Interviewer: The target is a bacterial acyl-coenzyme A thioesterase, a PaaI-like protein: MSRVDPKSTKPSESFPDVRALLESIPYAVTIGVKPFFMGEEFTLILPYSQDNIGNPTLPALHGGCVGGMMEVCAIAQLIMSNPEGTYPKPIGINIDYLRRGKPVETYARAQIFKQGSRVANVRVRAWQENFDSPIATLHGHFLTT

The starting design is an 84-residue minibinder: HEEGLETVDVYLVRAALADINPEYANLDIAVELLQEALDEFIKEDGEGIASITVSKAKDRVVIRIRAKDPYKVGQRVISYIYRQ

This is the structural model for those sequences.
């Protein structure tokens, strides 16, 4: 189980409308990610559906879909950690695609490693069956002002 | 006294529940129907699960999972719920 920085507030208690949060993030609805909390760990699921994987507005429902999911996850986590801040803007993103995805659901979870005054350092895992064996990881720096 | 059991609470907010089934906007209905569904889930795939209890808190459903690996069970539970 991933850990959240001990200084952070409890996301499940401090941001009660996480669905509305996702609707405010570009491509979250189009990709089809859904939210839940595992304990206090905000988590996204991308349910596997043959009909919805080939969504016409996101024709690359493959590696790009996983990448988009991880970015949405990072942005959502950053907004929850500073809801009165500006919308996080990616400054630099590195994605490692570690394993090919199987035709099953995919999960993602972000962890804020460092949150400076203007820039946050976030890592995201995407996994299917085993959290400790992710199919992709994202390491990103975001402008959070 | 059961060794190896751990507990996790999995949360689903009202708005996310309503997207799954409009009746779930009423959390009393959501708790009742989800508890019935998850009781059936346990009959089908309950190895290592001691209990799954659905309750409500504020504007969300809380699914309390007591199991040997409740994080993996929680993932299967969430997948099961969103497939409906």
């Amino acid at each position: 189980m991933s850990r959240v920085d001990p200084k952070s507030t409890k996301p499940s208690e401090s941001f009660p409308d996480v669905r509305a949060l996702l609707e405010s993030i570009p491509y979250a609805v189009t990709i089809g990610v859904k939210p839940f909390f595992m304990g206090e760990e905000f988590t996204l699921i991308l349910p596997y559906s043959q009909d919805n994987i080939g969504n016409p507005t996101l024709p690359a429902l493959h590696g790009g879909c996983v990448g988009g999911m991880m970015e949405v996850c990072a942005i959502a986590q950053l907004i929850m950690s500073n809801p009165e801040g500006t919308y996080p803007k990616p400054i630099g993103i590195n994605i490692d695609y570690l394993r090919r995805g199987k035709p099953v659901e995919t999960y993602a979870r972000a962890q804020i490693f460092k949150q400076g005054s203007r820039v946050a350092n976030v890592r995201v895992r995407a996994w299917q069956e085993n959290f400790d064996s992710p199919i992709a990881t994202l390491h990103g720096h975001f402008l959070t002002t | 006294h059961e060794e190896g059991l751990e507990t996790v609470d999995v949360y689903l907010v009202r708005a996310a529940l309503a997207d799954i089934n409009p009746e779930y906007a009423n959390l009393d209905i959501a708790v009742e129907l989800l508890q019935e569904a998850l009781d059936e889930f346990i009959k089908e795939d309950g190895e290592g699960i001691a209990s799954i209890t659905v309750s409500k808190a504020k504007d969300r459903v809380v699914i309390r999972i007591r199991a040997k690996d409740p994080y993996k069970v929680g993932q299967r539970v969430i997948s099961y719920i969103y497939r409906q």

Where do they meet?

Designer: The binder's first strand pairs with the target backbone at F37 and G39. Its first helix lies against target R19 and P35, while its third covers a sheet surface including target K34, F36, E105, Y107 and W127. All structures and binding effects here are computed and would need experiments to confirm them.

Interviewer: Does V13F improve or worsen binding?

Designer: It improves predicted binding. On the first strand, binder V13 touches only target V18, whereas phenylalanine also reaches F37, probably filling that hydrophobic patch better. Elsewhere, two packing contacts go, but binder D19 gains a salt bridge to target K34 and binder S79 gains hydrogen bonds to target Y107. This variant becomes the incumbent, the design that further mutations build on.

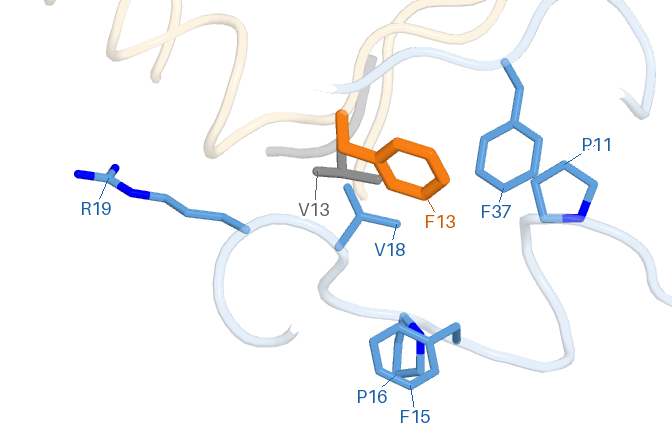
V13F near target V18, R19 and F37, with the old side chain gray, the new one orange and target residues blue. Dashes in these pictures mark polar contacts in a single prediction; a bond that most other predictions lack is treated as absent in the text.

Interviewer: What would you expect Q75M/R83Q to do to binding strength?

Designer: Probably weaken it greatly. Both sit on the third helix. Binder Q75 hydrogen-bonds to target W127 and the backbone of Q128 and E129; methionine gives that up for packing against target F36 and M38. Binder R83's salt bridge to target E105 becomes a hydrogen bond. Either loss could matter.

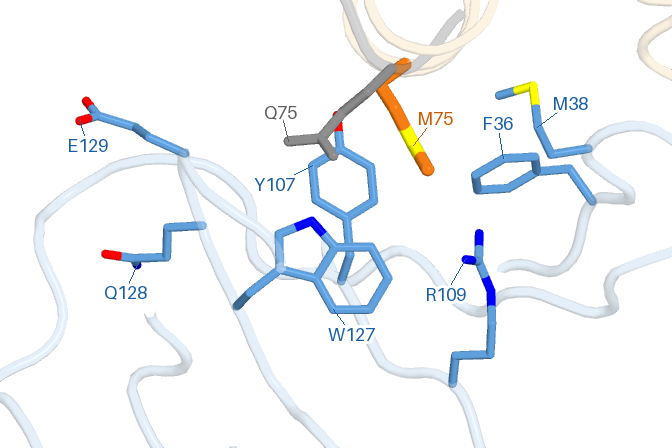
Q75M among target F36, M38, W127, Q128 and E129.

Interviewer: Does V10L/S79V damage the interface?

Designer: Yes, predicted binding suffers badly. In the incumbent, V10 rests on target M38, and S79 hydrogen-bonds to target E105 and Y107. Valine lacks serine's hydroxyl and leucine needs more room, but the variant has no reliable placement, so these explanations are guesses.

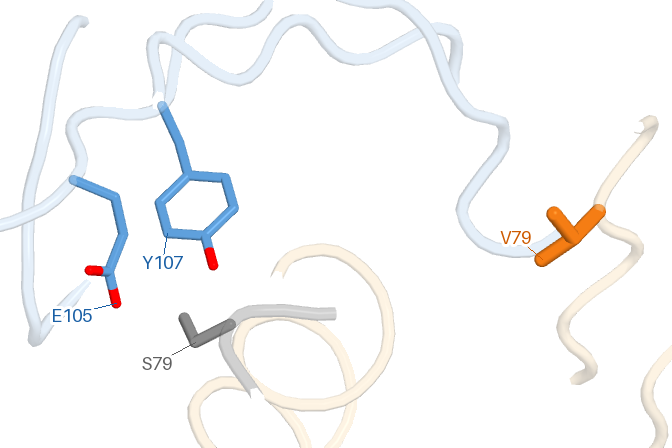
S79V laid onto the incumbent's pose, beside target E105 and Y107.

Interviewer: True or false: relative to the incumbent, Q75F would favor binding.

Designer: False; it is predicted to disfavor binding strongly. The ring adds contact with target F36 and M38 but cannot make glutamine's side-chain hydrogen bonds, and binder S79 loses its bonds to target Y107. Extra hydrophobic surface seems a poor exchange for that polar network.

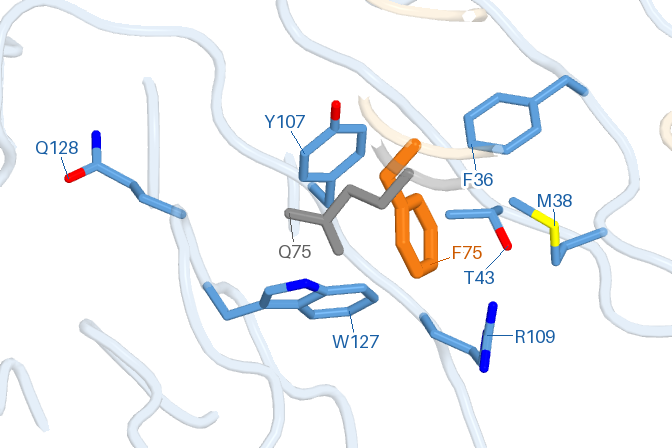
Q75F among target F36, M38, Y107 and W127.

Interviewer: Is binding better or worse with Q75P/S79D?

Designer: Much worse in the prediction, with no trustworthy pose. Proline removes the amide that bonds to target W127 and may kink the third helix, while aspartate would put a negative charge beside target E105. Both are plausible causes.

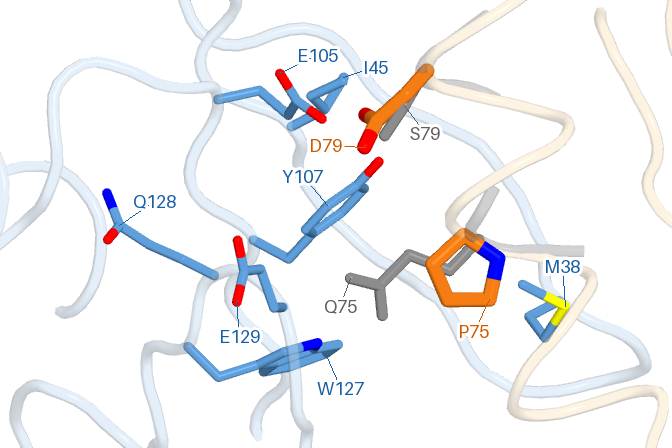
Q75P/S79D laid onto the incumbent's pose, near target E105, Y107 and W127.

Interviewer: What should D9N do to binding, if anything?

Designer: It is expected to weaken it sharply, leaving the binder's placement uncertain. Binder D9, on the first strand, bonds to target G39 through its backbone, which asparagine could also do. The contacts don't explain this result.

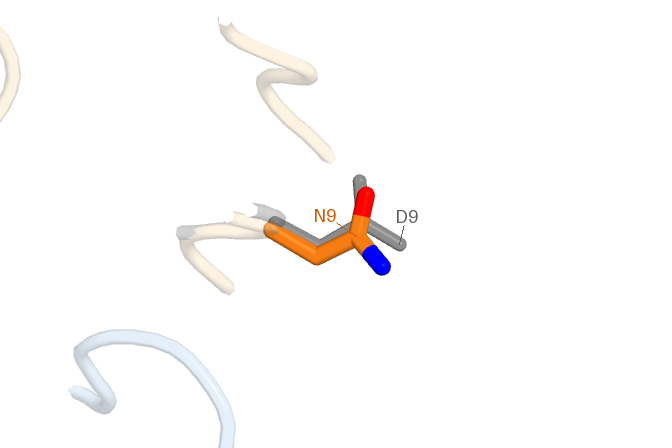
D9N laid onto the incumbent's pose, with no target residue close enough to draw.

Interviewer: Would A15M/R83N harm the interface?

Designer: Yes, modelled binding suffers heavily. Binder A15, on the first helix, originally lies against target R19, and binder R83 pairs with target E105. Now the pose shifts: methionine meets target R99 and asparagine only grazes target H62. Added bulk or lost charge could be responsible.

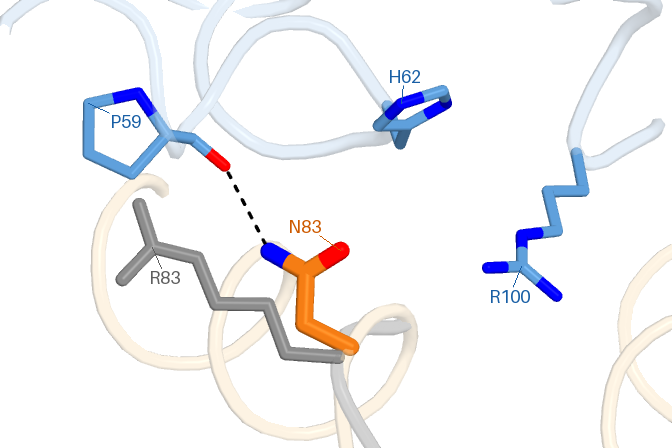
R83N near target P59, H62 and R100, with the old binder laid onto the new pose.

Interviewer: True or false: S79R would favor binding.

Designer: False; computed binding is far poorer. Arginine lies against target E105 and forms a salt bridge with E129, but serine's hydrogen bonds to target E105 and Y107 disappear. A short hydroxyl side chain apparently suits this close approach better than a long charged one.

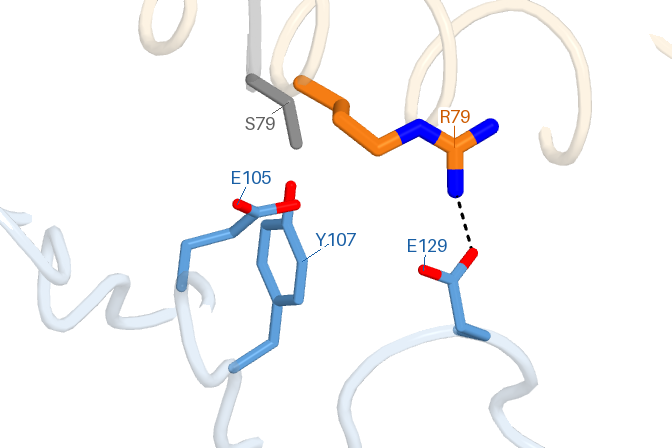
S79R beside target E105, Y107 and E129.

Interviewer: Does V8T/S79M improve binding or worsen it?

Designer: It worsens predicted binding greatly. The binder docks differently: its position 8 leaves target M38 and just brushes I93, while its position 79 trades hydrogen bonds for contact with target G64. Losing the serine hydroxyl is again a suspect, though the more polar strand residue may contribute.

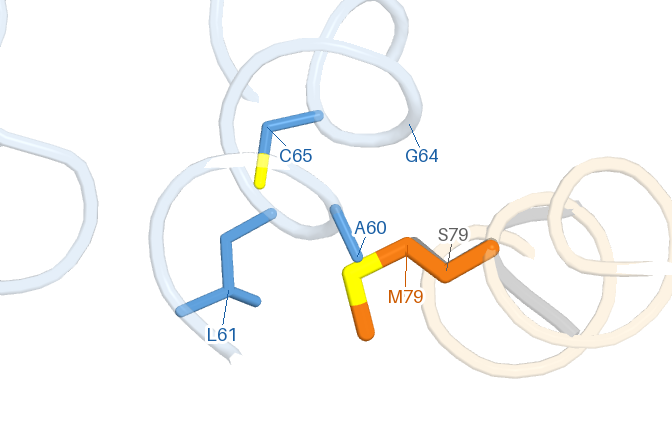
S79M near target L61, G64 and C65, with the old binder laid onto the new pose.

Interviewer: What do you expect from D9E/D19E?

Designer: Much weaker predicted binding. Each acid grows by one methylene, yet the backbone bond to target G39 and the salt bridge to target K34 both survive. Binder Y11 even gains contact with target S12, so the contacts offer no explanation.

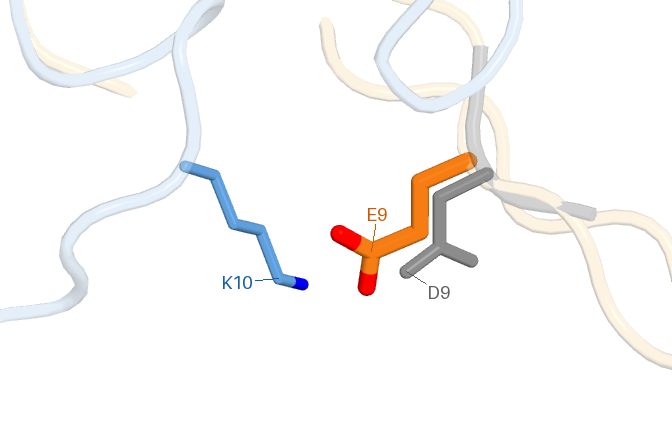
D9E beside target K10.

Interviewer: Does F13L/I78A damage the interface?

Designer: Yes, binding is expected to suffer. Leucine keeps target V18 but loses F37; alanine, on the third helix, keeps target F36 but loses Y107. Binder Q75 also lets go of the target backbone, and binder D19 of target K34. Smaller side chains probably loosen the fit, despite some new packing elsewhere.

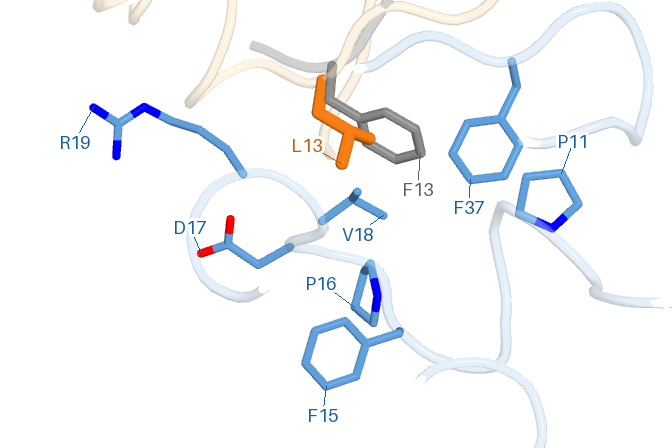
F13L near target V18, R19 and F37.

Interviewer: True or false: A16V/R83Y would favor binding over the incumbent.

Designer: False; the prediction strongly disfavors it. Valine sits against target P35, which alanine scarcely reaches. Tyrosine contacts target P47 and E105 and bonds to the backbone of Y48. However, the salt bridge to target E105 goes, as do binder S79's bonds to target Y107, and those losses may outweigh the gains.

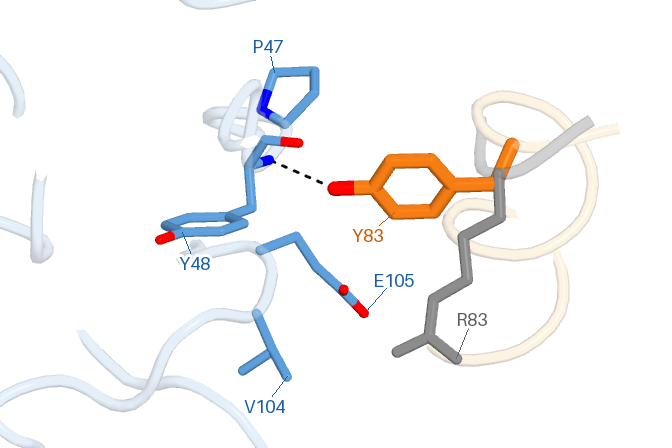
R83Y among target P47, Y48, V104 and E105.

Interviewer: Does D59F/I78N help or hurt binding?

Designer: It hurts predicted binding severely, and no dependable pose emerges. Binder D59 is in a loop without steady target contact, while binder I78 rests on target F36 and Y107. Asparagine probably suits those rings poorly, though the loop mutation cannot be excluded.

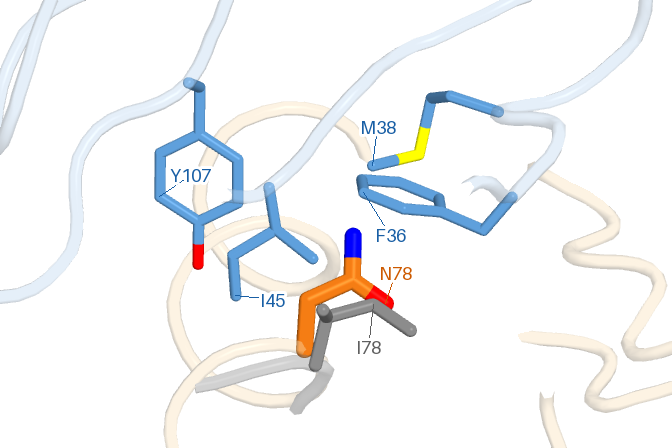
I78N laid onto the incumbent's pose, near target F36, I45 and Y107.

Interviewer: How would V8A/Y82W affect binding strength?

Designer: I expect a large drop. In the incumbent, V8 touches target M38, and Y82, on the third helix, nestles among target K34, I45 and P47. The variant sits differently, with alanine skimming target I93 and tryptophan against target R100. Reduced strand packing or an oversized ring might explain the move.

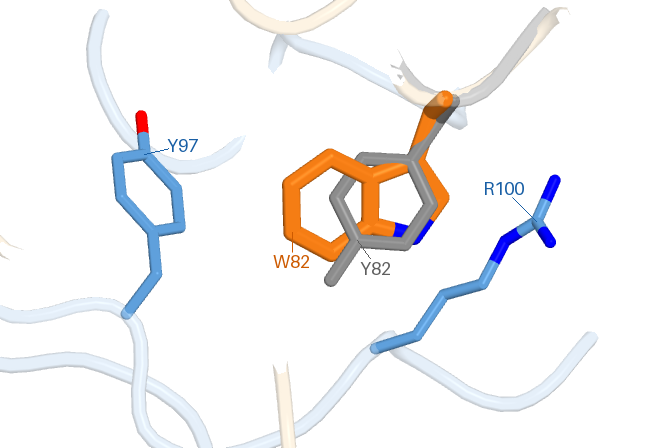
Y82W near target Y97 and R100, with the old binder laid onto the new pose.

Interviewer: Would D19S/Q75F damage the interface?

Designer: Yes, computed binding falls steeply. The pose changes, putting serine against target R100 and phenylalanine against target Y27 and G64. The salt bridge to target K34 and glutamine's hydrogen bonds are gone. Q75F is already costly alone, so the share due to D19S is unclear.

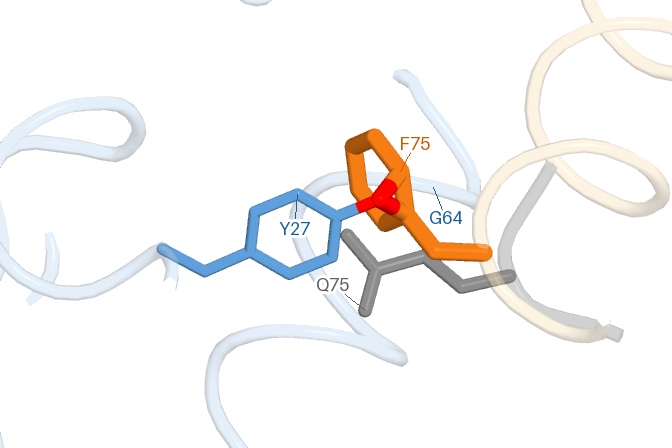
Q75F near target Y27 and G64, with the old binder laid onto the new pose.

Interviewer: True or false: D9N/A16D would favor binding.

Designer: True, by prediction, and both mutations join V13F in the incumbent. Binder N9 keeps the backbone bond to target G39. Where alanine hardly reaches target P35, binder D16 packs against it and forms a salt bridge with target R19. Binder A15 also gains a backbone bond to that arginine, and binder F13 reaches target P35. Since D9N alone fares badly, A16D appears to make the difference, perhaps by anchoring the first helix. Whether N9 helps alongside it is unknown.

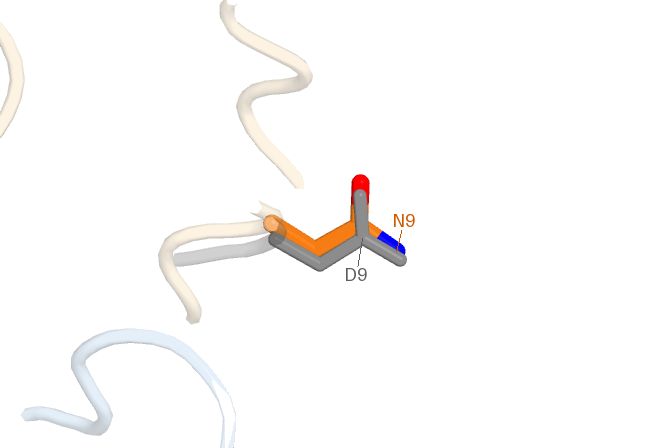
D9N, with no target residue close enough to draw.

Interviewer: Does Q75W improve or worsen binding?

Designer: It worsens modelled binding. Tryptophan spreads across target F36, M38, T43, Y107, R109 and W127, but makes none of glutamine's hydrogen bonds. As with phenylalanine, broader packing seems unable to replace them.

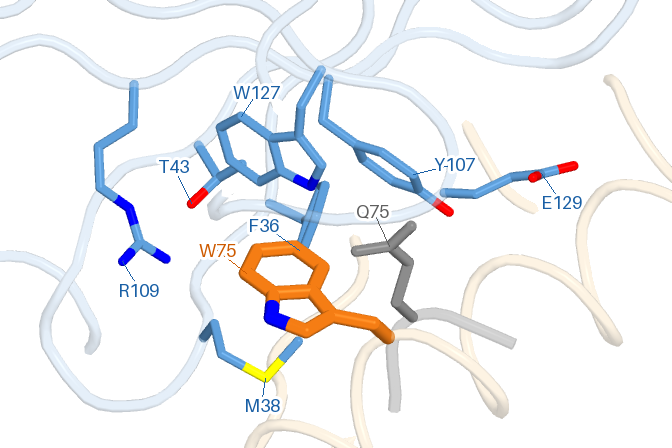
Q75W among target F36, M38, Y107, R109 and W127.

Interviewer: What would D19W/G74F do to binding?

Designer: It is predicted to weaken it greatly. Phenylalanine reaches target F36 and M38 from the third helix, where glycine makes almost no contact. Tryptophan lies on target K34 and P47 but forfeits aspartate's salt bridges to target R19 and K34. That basic patch probably prefers an acid, although either bulky ring could disturb the fit.

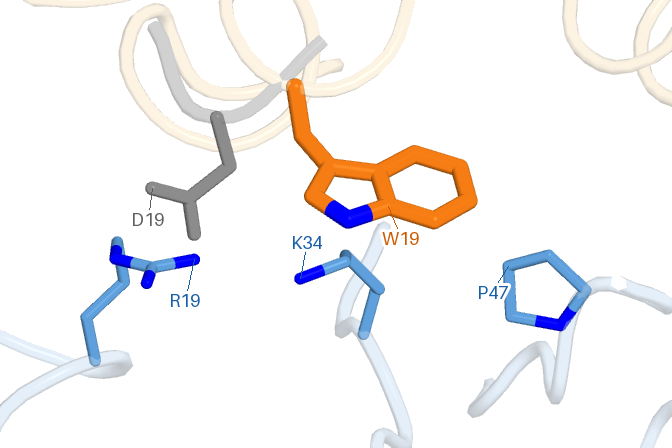
D19W beside target R19, K34 and P47.

Interviewer: Does V10A/D16S harm the interface?

Designer: Yes, predicted binding suffers greatly, and the binder cannot be placed with confidence. Alanine offers target M38 less surface than valine, and serine cannot form the salt bridge to target R19. Their effects cannot be separated.

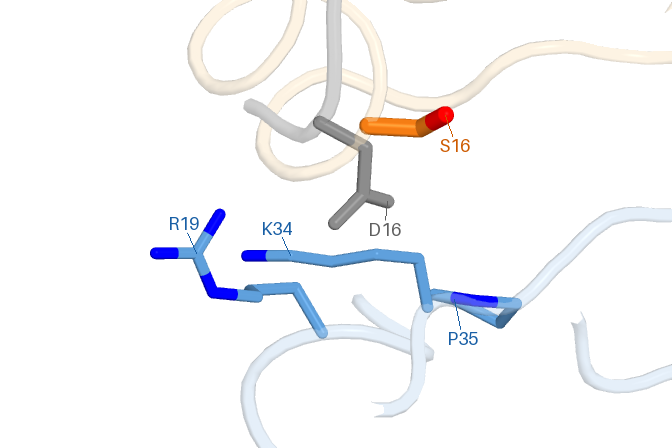
D16S laid onto the incumbent's pose, near target R19, K34 and P35.

Interviewer: Which design is best overall?

Designer: The one carrying D9N/V13F/A16D, with a confidently modelled interface and far better predicted binding than the start: HEEGLETVNVYLFRADLADINPEYANLDIAVELLQEALDEFIKEDGEGIASITVSKAKDRVVIRIRAKDPYKVGQRVISYIYRQ

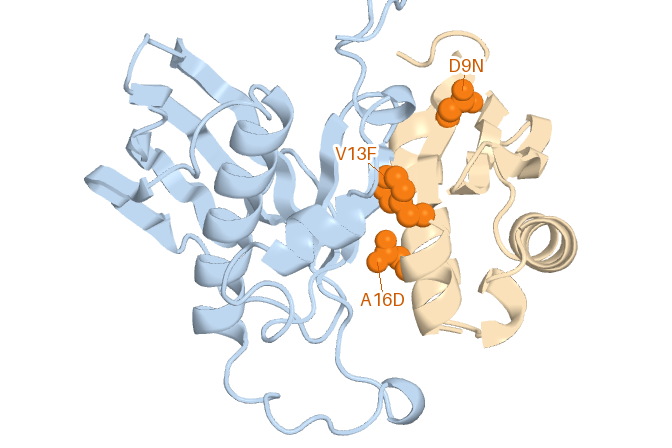
The final complex, with the target pale blue, the binder pale orange and the side chains changed by D9N/V13F/A16D as orange spheres.

Interviewer: What does this target want from a binder?

Designer: The predictions favor a strand whose positions 9 and 11 pair with the backbone of target G39 and F37. Along it, binder V8 and V10 cover target M38, and an aromatic F13 spans target V18, P35 and F37. On the first helix, they favor aspartates at 16 and 19, facing the basic patch of target R19 and K34.

On the third helix, binder I78 and Y82 supply packing, while polar residues make the specific contacts: glutamine at 75 for target W127 and the nearby backbone, serine at 79 for target E105 and Y107, and arginine at 83 for target E105. The evidence is cleanest at binder positions 13, 75 and 79; most other preferences rest on paired mutations.

The predictions argue against shrinking the hydrophobic contacts, removing the paired charges, or replacing Q75 and S79 with larger side chains that sacrifice their hydrogen bonds.